# Tuning a minibinder against a zinc finger CGNR domain-containing protein

The binder covers a largely nonpolar patch on its target, a zinc finger CGNR domain-containing protein. Helices there display leucine, alanine and valine side chains, with loops along the edge. The binder lays its first helix across this surface.

Target sequence: MHLNPYGEDAVKLAADLANRRPADACELTDRCRAAGLVVEGPATPEDLERTGEVLDAWEKVVDTTDEHERAELVNRMLAAAAAYPRMTNHVGTGWHLHYRDAGQPLGGVLFSLIAVGTALHLAGRGVHRLRRCAVTECTTIFADTSRTGRQRYCSPRCANRDAVRRHRARVA

Starting binder: MSFEARLLELKIKALQTMAMIIERLKDQAEHVGDEKEARELQDVIEEVEKQIAGKKERLRALQ

Predicted structure:
Amino acid sequence: MHLNPYGEDAVKLAADLANRRPADACELTDRCRAAGLVVEGPATPEDLERTGEVLDAWEKVVDTTDEHERAELVNRMLAAAAAYPRMTNHVGTGWHLHYRDAGQPLGGVLFSLIAVGTALHLAGRGVHRLRRCAVTECTTIFADTSRTGRQRYCSPRCANRDAVRRHRARVA
Amino acid sequence: MSFEARLLELKIKALQTMAMIIERLKDQAEHVGDEKEARELQDVIEEVEKQIAGKKERLRALQ
């Protein structure tokens, strides 16, 4: 997994997970590994729940069209990701100095990746590059990484479906 | 405080929050032995820190 300057890998993972929510922690683990994320152990039920929460917040960002409101929602995701450390075992010591040998839970890693990746993607590519397919009944979210930034459909299949629908509406 | 200075402060806070989160992602990449990812995350941290420094300079010039 690469968090490039445009956050493309993280946003594509978020879209993949949001478009078909993992049914259980095992599926979540497998799909994160398939996306190139190094996952040291299997996800827990808590990781699955946390992933659902971050995806719910992320979908609100996707569905918000006003740039100001969208940025505010992204900043809320960043704040939530920043507030998500484990602090149960340490009193009076610095959080970061004592946890670098203990891995973060997958839900926390995903929260961090998705929050930062989304912020980088929207800042680098523009707010209109993360949206749902233009086909009304299609709920698929996609990241527009095309050179023009004018991608309207999640796939050629949906582009064809819309063309067929528009033809039938004109002939009917 | 001017509207422009307030906006800069908000942007600086957001970038500082991002830098903190990216640092934790870098620590995780090191933990799992993904050295390439850790180096790439360090490059992102340095770019974010550069933007913070520039915005802090602008903020001081407005005050």

All structures and binding changes here are computed predictions, not laboratory observations. Each candidate is made from and compared with the current lead, initially the starting binder, and its swaps carry forward only if it takes over.

## 1. I21K and E40A

Q: Binder I21, in helix 1, rests against target L78, A81, A82, S112 and V116, while binder E40, in helix 2, grazes target H2. Is predicted binding weaker or stronger with I21K and E40A?

A: Much weaker, and no reliable bound arrangement emerges. Burying lysine's charge in a nonpolar patch is the likely problem, although the two swaps are not tested separately.

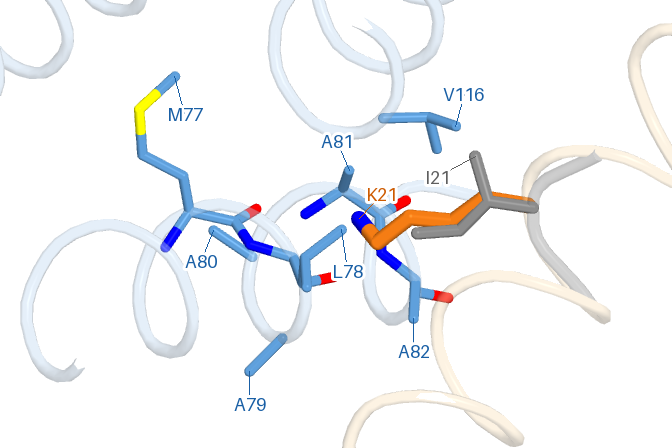
I21K is overlaid on the earlier pose near target L78, A81, A82 and V116, with the old side chain gray, the new one orange and target residues blue. Only one of the repeated predictions is pictured each time, with dashes for its possible hydrogen bonds; a bond that most other predictions lack is treated as absent in the text.

## 2. R24E and E37R

Q: Binder R24, in helix 1, hydrogen-bonds to the target's A81 backbone and contacts A82 and Q104. Binder E37, in helix 2, bonds to the target's L3 backbone. Which way does predicted affinity move with R24E and E37R?

A: Downward. Neither new residue finds a lasting partner, the binder shifts, and its M18 and L25 lose contact with target L78 and L113, respectively. The original hydrogen bonds may help position the binder, but neither charge reversal can be blamed alone.

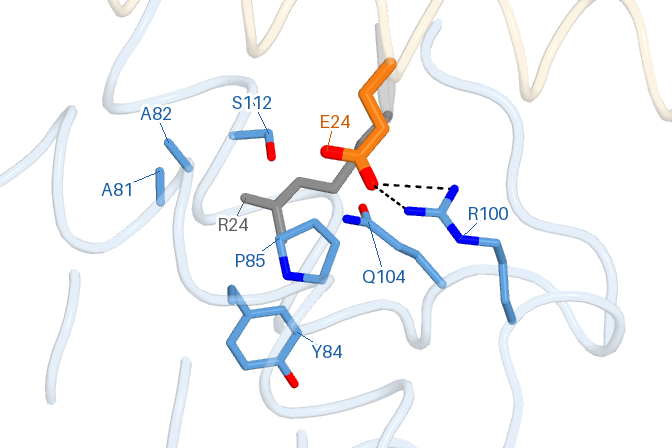
R24E is shown with target A81, A82 and Q104.

## 3. M20W

Q: Binder M20, in helix 1, only brushes target A82. Can you tell how modelled binding shifts, if at all, with M20W?

A: It shifts sharply downward, and the binder cannot be placed with confidence. Tryptophan may be too bulky for this edge of the interface, though methionine's slight contact does not explain so large a loss.

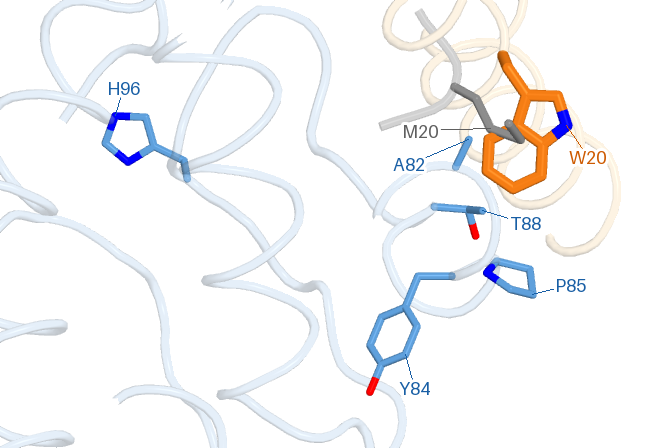
M20W is shown with target A82, Y84 and P85.

## 4. L25I

Q: Binder L25, in helix 1, lies against target S112 and L113. True or false: L25I is expected to cost some binding.

A: True, predicted binding falls. Isoleucine keeps both partners, but binder Q28 stops packing against target Q104. Branching nearer the backbone may fit this spot less well, though the contacts offer little explanation.

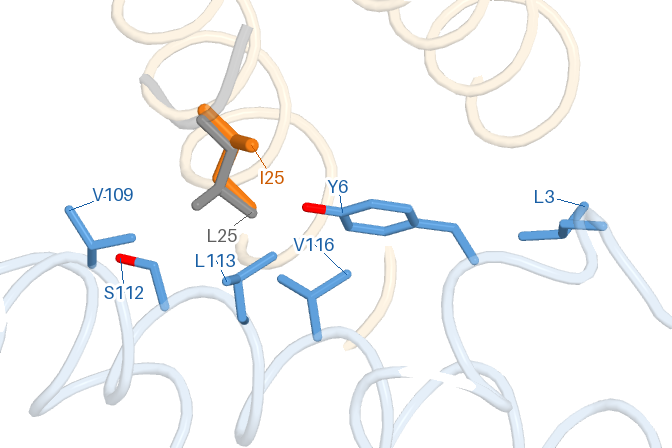
L25I is shown with target S112, L113 and V116.

## 5. F3S and K11L

Q: Binder F3 and K11, early in helix 1, have no consistent contact with the target. Which direction does computed binding move with F3S and K11L?

A: Upward, making this the current lead. Binder S3 hydrogen-bonds to target H68 through both backbone and side chain, while binder L11 has no stable partner in this model. Binder L10 now meets target H68, and binder K13 meets target N75. The start of the helix seems better seated, with the credit belonging to the pair.

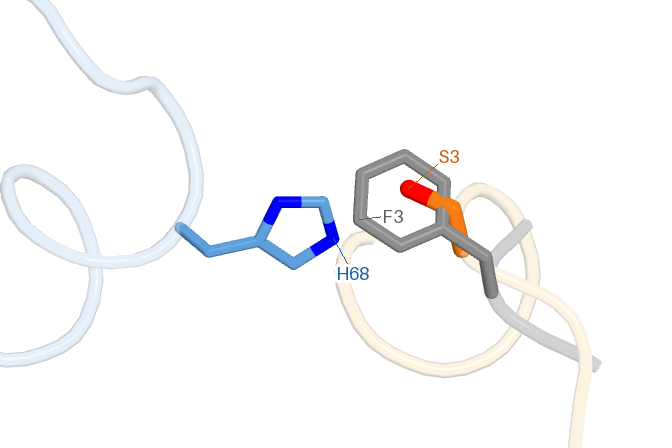
F3S is shown beside target H68, with the old binder overlaid on the new pose.

## 6. H31E

Q: Binder H31, late in helix 1, hydrogen-bonds to target E40 and touches target A102 and G103. Weaker or stronger in the prediction: the binder with H31E?

A: Stronger, so H31E joins the current lead. Binder E31 makes no lasting contact here, and binder I21, L25 and Q28 lose links to target S112, L113 and Q104, respectively. These contacts do not explain the gain. Possibly the negative charge steers the helix end away from target E40 toward a better placement.

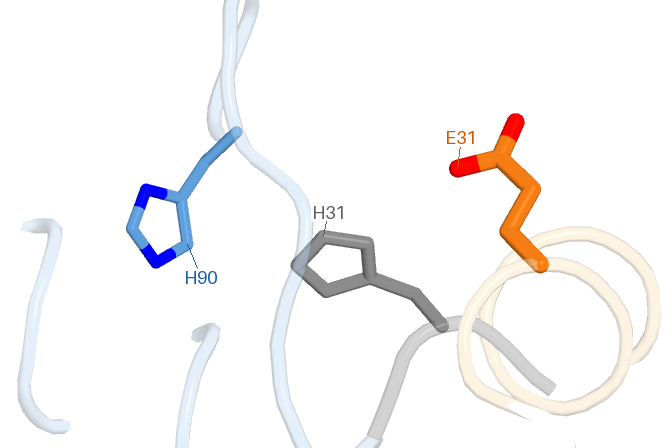
H31E is shown near target H90, with the old binder overlaid on the new pose.

## 7. V32T

Q: In the current lead, binder V32 sits at the end of helix 1 without a regular target partner. Which way does predicted affinity move with V32T?

A: Nowhere; it stays about level, and the swap is not kept. Threonine also has no regular partner, so adding a hydroxyl here probably matters little to the interface.

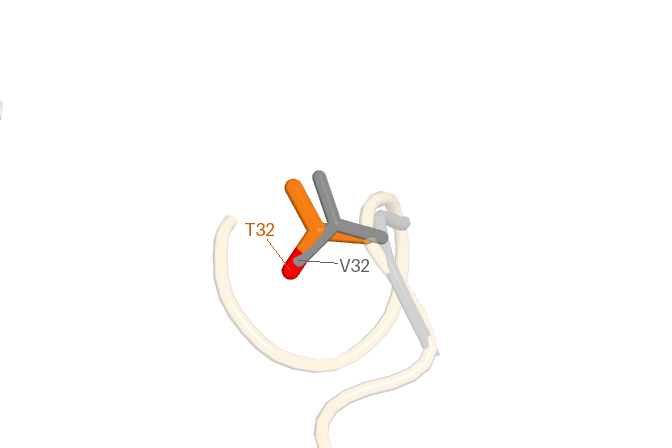
V32T is shown with no target residue near enough to draw.

## 8. L10Y

Q: Binder L10, in helix 1, nestles against target H68, A71 and E72, and its backbone hydrogen-bonds to target N75. How does modelled binding shift, if at all, with L10Y?

A: It drops steeply. Tyrosine keeps the other partners but loses target E72. The salt bridge from binder R6 to target E72 also goes, as does the contact between binder K13 and target N75. The larger ring probably disturbs how its neighbors meet the target.

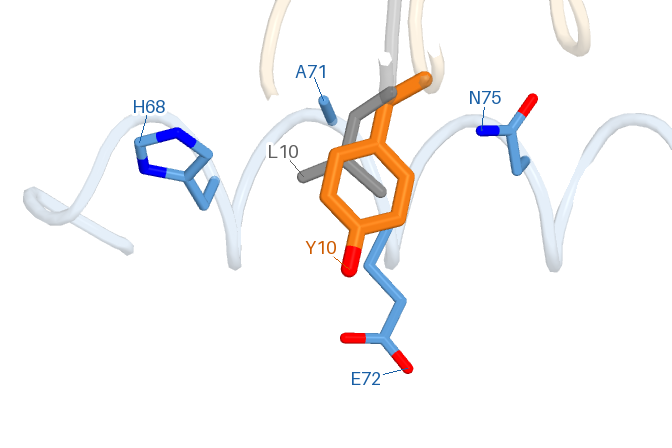
L10Y is shown with target H68, A71, E72 and N75.

## 9. A14L

Q: Binder A14, midway along helix 1, hydrogen-bonds through its backbone to target N75. True or false: A14L would cost the binder some predicted binding.

A: True, and a great deal. Leucine retains the bond and presses against target V74, N75, L78 and A119. Binder L7 gains target H68, while binder K13 loses target N75. The extra contacts may reflect crowding where the helices approach closely.

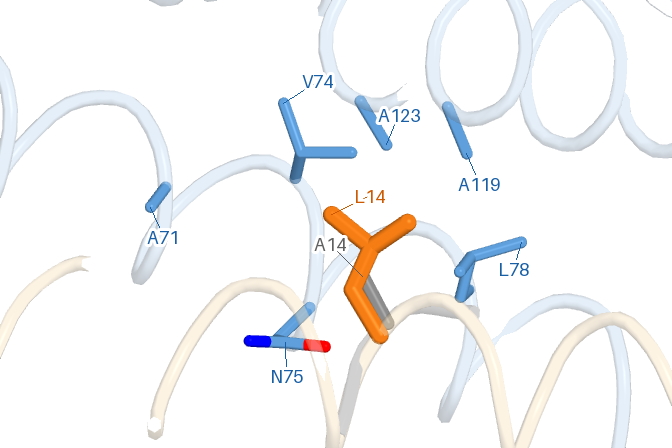
A14L is shown with target V74, N75, L78 and A119.

## 10. L10T

Q: Binder L10 still lies against target H68, A71 and E72. Which direction does computed binding move with L10T?

A: Downward. Threonine hydrogen-bonds to target H68 and E72 and keeps some packing, but the salt bridge from binder R6 disappears. Binder S3 also loses its backbone bond to target H68, and binder K13 its contact with target N75. The new polar bonds apparently cannot replace the arrangement leucine supports.

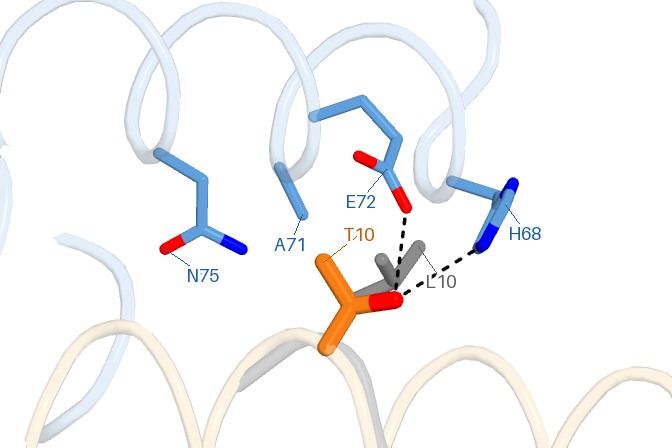
L10T is shown with target H68, A71, E72 and N75.

## 11. A14D

Q: Binder A14 carries just a methyl group beside its backbone bond to target N75. Is the binder predicted to be weaker or stronger with A14D?

A: Far weaker, with no dependable pose. Aspartate would bring extra size and a charge near target L78. Together with A14L, this suggests a tight space suited to a very small residue.

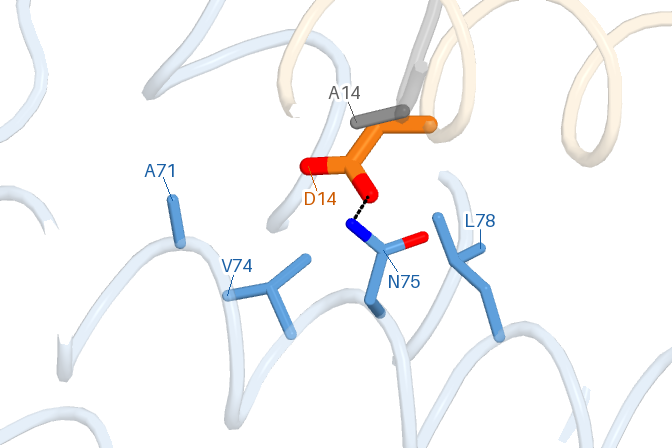
A14D is shown with target A71, V74, N75 and L78.

## 12. E37Q

Q: Binder E37, in helix 2, now only skims target M1 and H2. Which way does expected affinity move with E37Q?

A: It stays roughly put, and the current lead stands. Glutamine makes no persistent contact, suggesting that the negative charge contributes little in this pose.

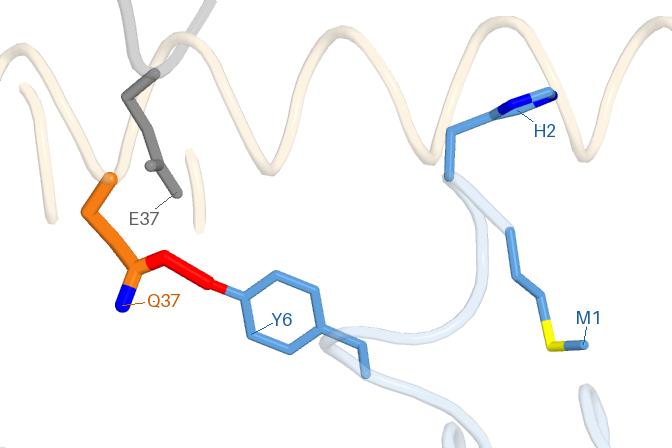
E37Q is shown with target M1, H2 and Y6.

## 13. L10Q and T17S

Q: Along helix 1, binder L10 contacts target H68, A71, E72 and N75, and binder T17 leans on target L78. Can you say how predicted binding shifts, if at all, with L10Q and T17S?

A: It shifts far downward. Glutamine hydrogen-bonds to target H68 and serine still reaches target L78, but the binder moves and its R6 loses the salt bridge to target E72. That loss accompanies every replacement of binder L10, hinting at a shared cause, although T17S may contribute too.

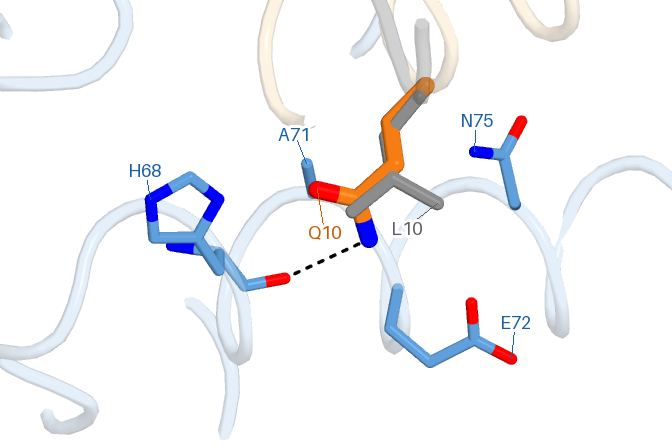
L10Q is shown with target H68, A71, E72 and N75.

## 14. I21M and R24F

Q: Binder I21 sits against target A81, A82 and V116, and binder R24 now hydrogen-bonds to the target's A82 backbone. True or false: I21M with R24F would reduce modelled binding.

A: True, severely, and no trustworthy pose remains. Phenylalanine cannot make arginine's side-chain hydrogen bond, and flexible methionine may fit less snugly than isoleucine. Either or both could be responsible.

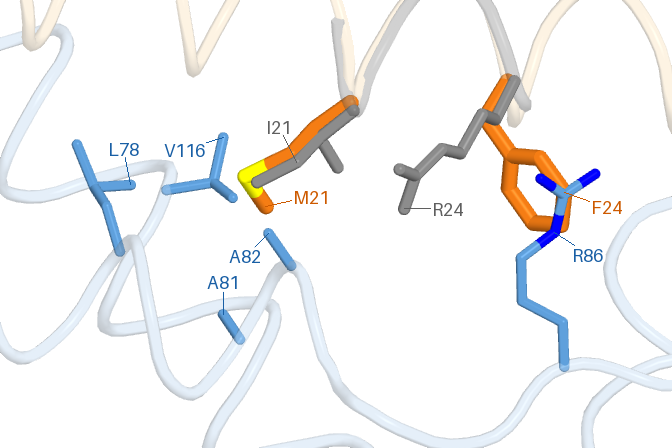
I21M and R24F are overlaid on the earlier pose near target A81, A82, R86 and V116.

## 15. S3N and E31N

Q: At opposite ends of helix 1, binder S3 bonds through its backbone to target H68, while binder E31 lacks a firm partner. Which direction does predicted binding move with S3N and E31N?

A: Downward. Binder N3 keeps the bond, both it and binder L7 pack against target H68, and binder N31 stays unpaired. The contacts do not account for the decline or identify which swap causes it.

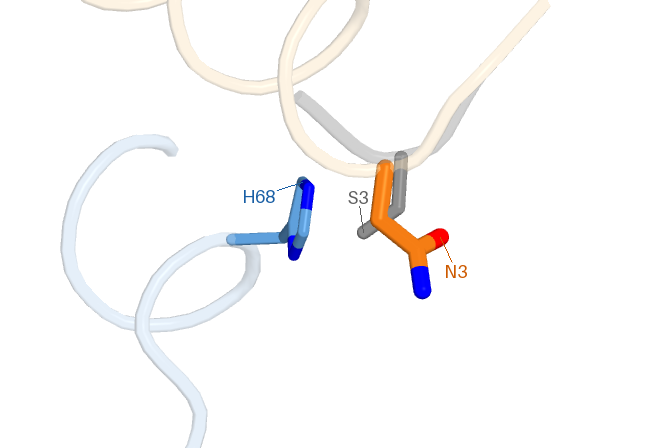
S3N is shown beside target H68.

## 16. L25W

Q: Binder L25, which initially touches target S112 and L113, has no consistent contact in the current lead. Weaker or stronger by prediction: the binder with L25W?

A: Much stronger, and it becomes the current lead. Tryptophan reaches target L3, Y99, S112 and V116, the binder repositions, and its E37 forms a salt bridge with target R100. The broad ring probably fills a largely nonpolar hollow that neither leucine nor isoleucine can span.

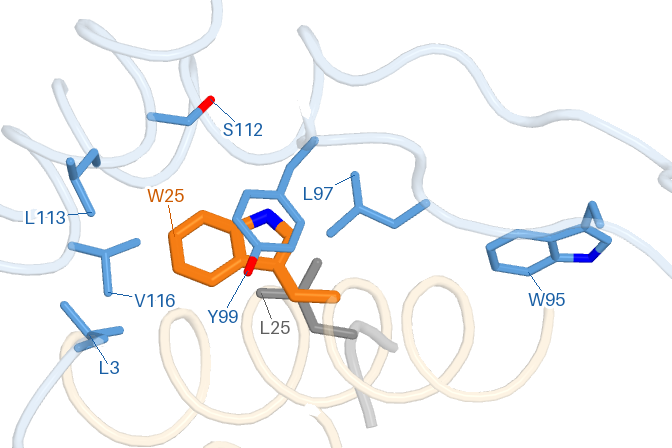
L25W is shown with target L3, W95, Y99, S112 and V116.

## 17. M18A

Q: Binder M18, in the middle of helix 1, packs among target L78, V116, A119 and L120. Which way does computed affinity move with M18A?

A: Upward, and the swap is kept. Alanine only grazes those residues, but in helix 2, binder V44 gains target L3 and binder K55 gains target A123, while the salt bridge from binder E37 is lost. A smaller side chain plausibly lets the second helix settle against the target.

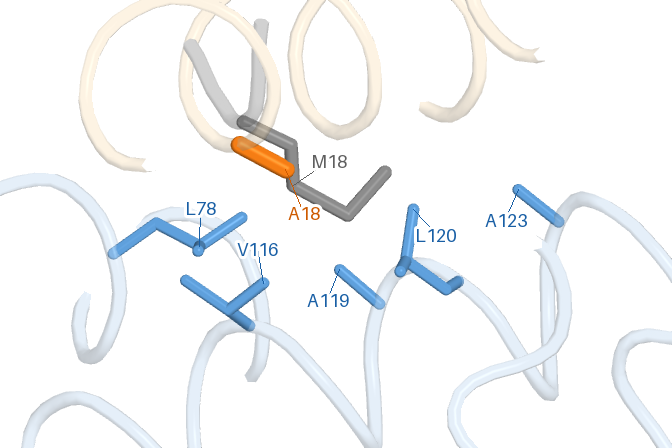
M18A is shown with target L78, V116, A119, L120 and A123.

## What this target wants from a binder

Candidate 17 is the best overall. It carries F3S, K11L, M18A, L25W and H31E, and is predicted to bind far better than the start.

Final binder: MSSEARLLELLIKALQTAAMIIERWKDQAEEVGDEKEARELQDVIEEVEKQIAGKKERLRALQ

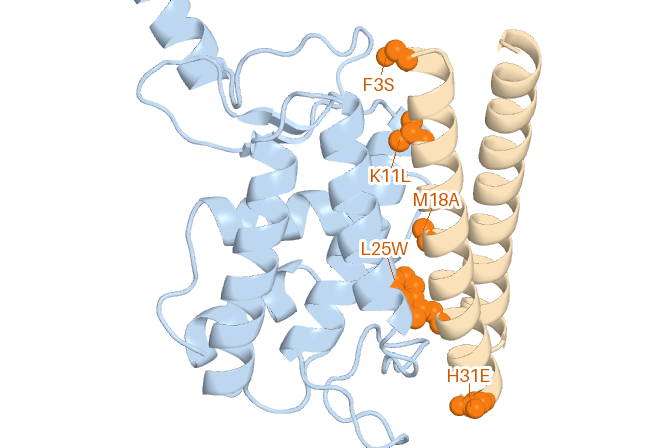
The final complex shows the target in pale blue and the binder in pale orange, with side chains that differ from the start as orange spheres.

The predictions favor a nonpolar helix face with carefully placed bulk. At binder position 25 they favor tryptophan, which ends up against target L3, M87, W95, S112, L113 and V116. At positions 14 and 18 they favor alanine, even though larger residues make more contact. Leucine fares best of those tried at position 10, apparently supporting the salt bridge between binder R6 and target E72. Binder I21 and R24 are worth retaining beside target A82, though each is changed only in paired swaps.

Around this core, binder L7, L11, L15, T17 and I22 extend the packing, joined by V44, E47 and K55 from helix 2. Polar links hold both ends of helix 1 in the final model: binder S3 bonds to target H68, binder Q28 to the target's M87 backbone, and binder E31 pairs with target R86.

Mild swaps at binder positions 32 and 37 leave predicted binding about unchanged. The predictions disfavor bulk or charge at 14, aromatic or polar replacements at 10, tryptophan at 20, isoleucine at 25 and, probably, a buried charge at 21.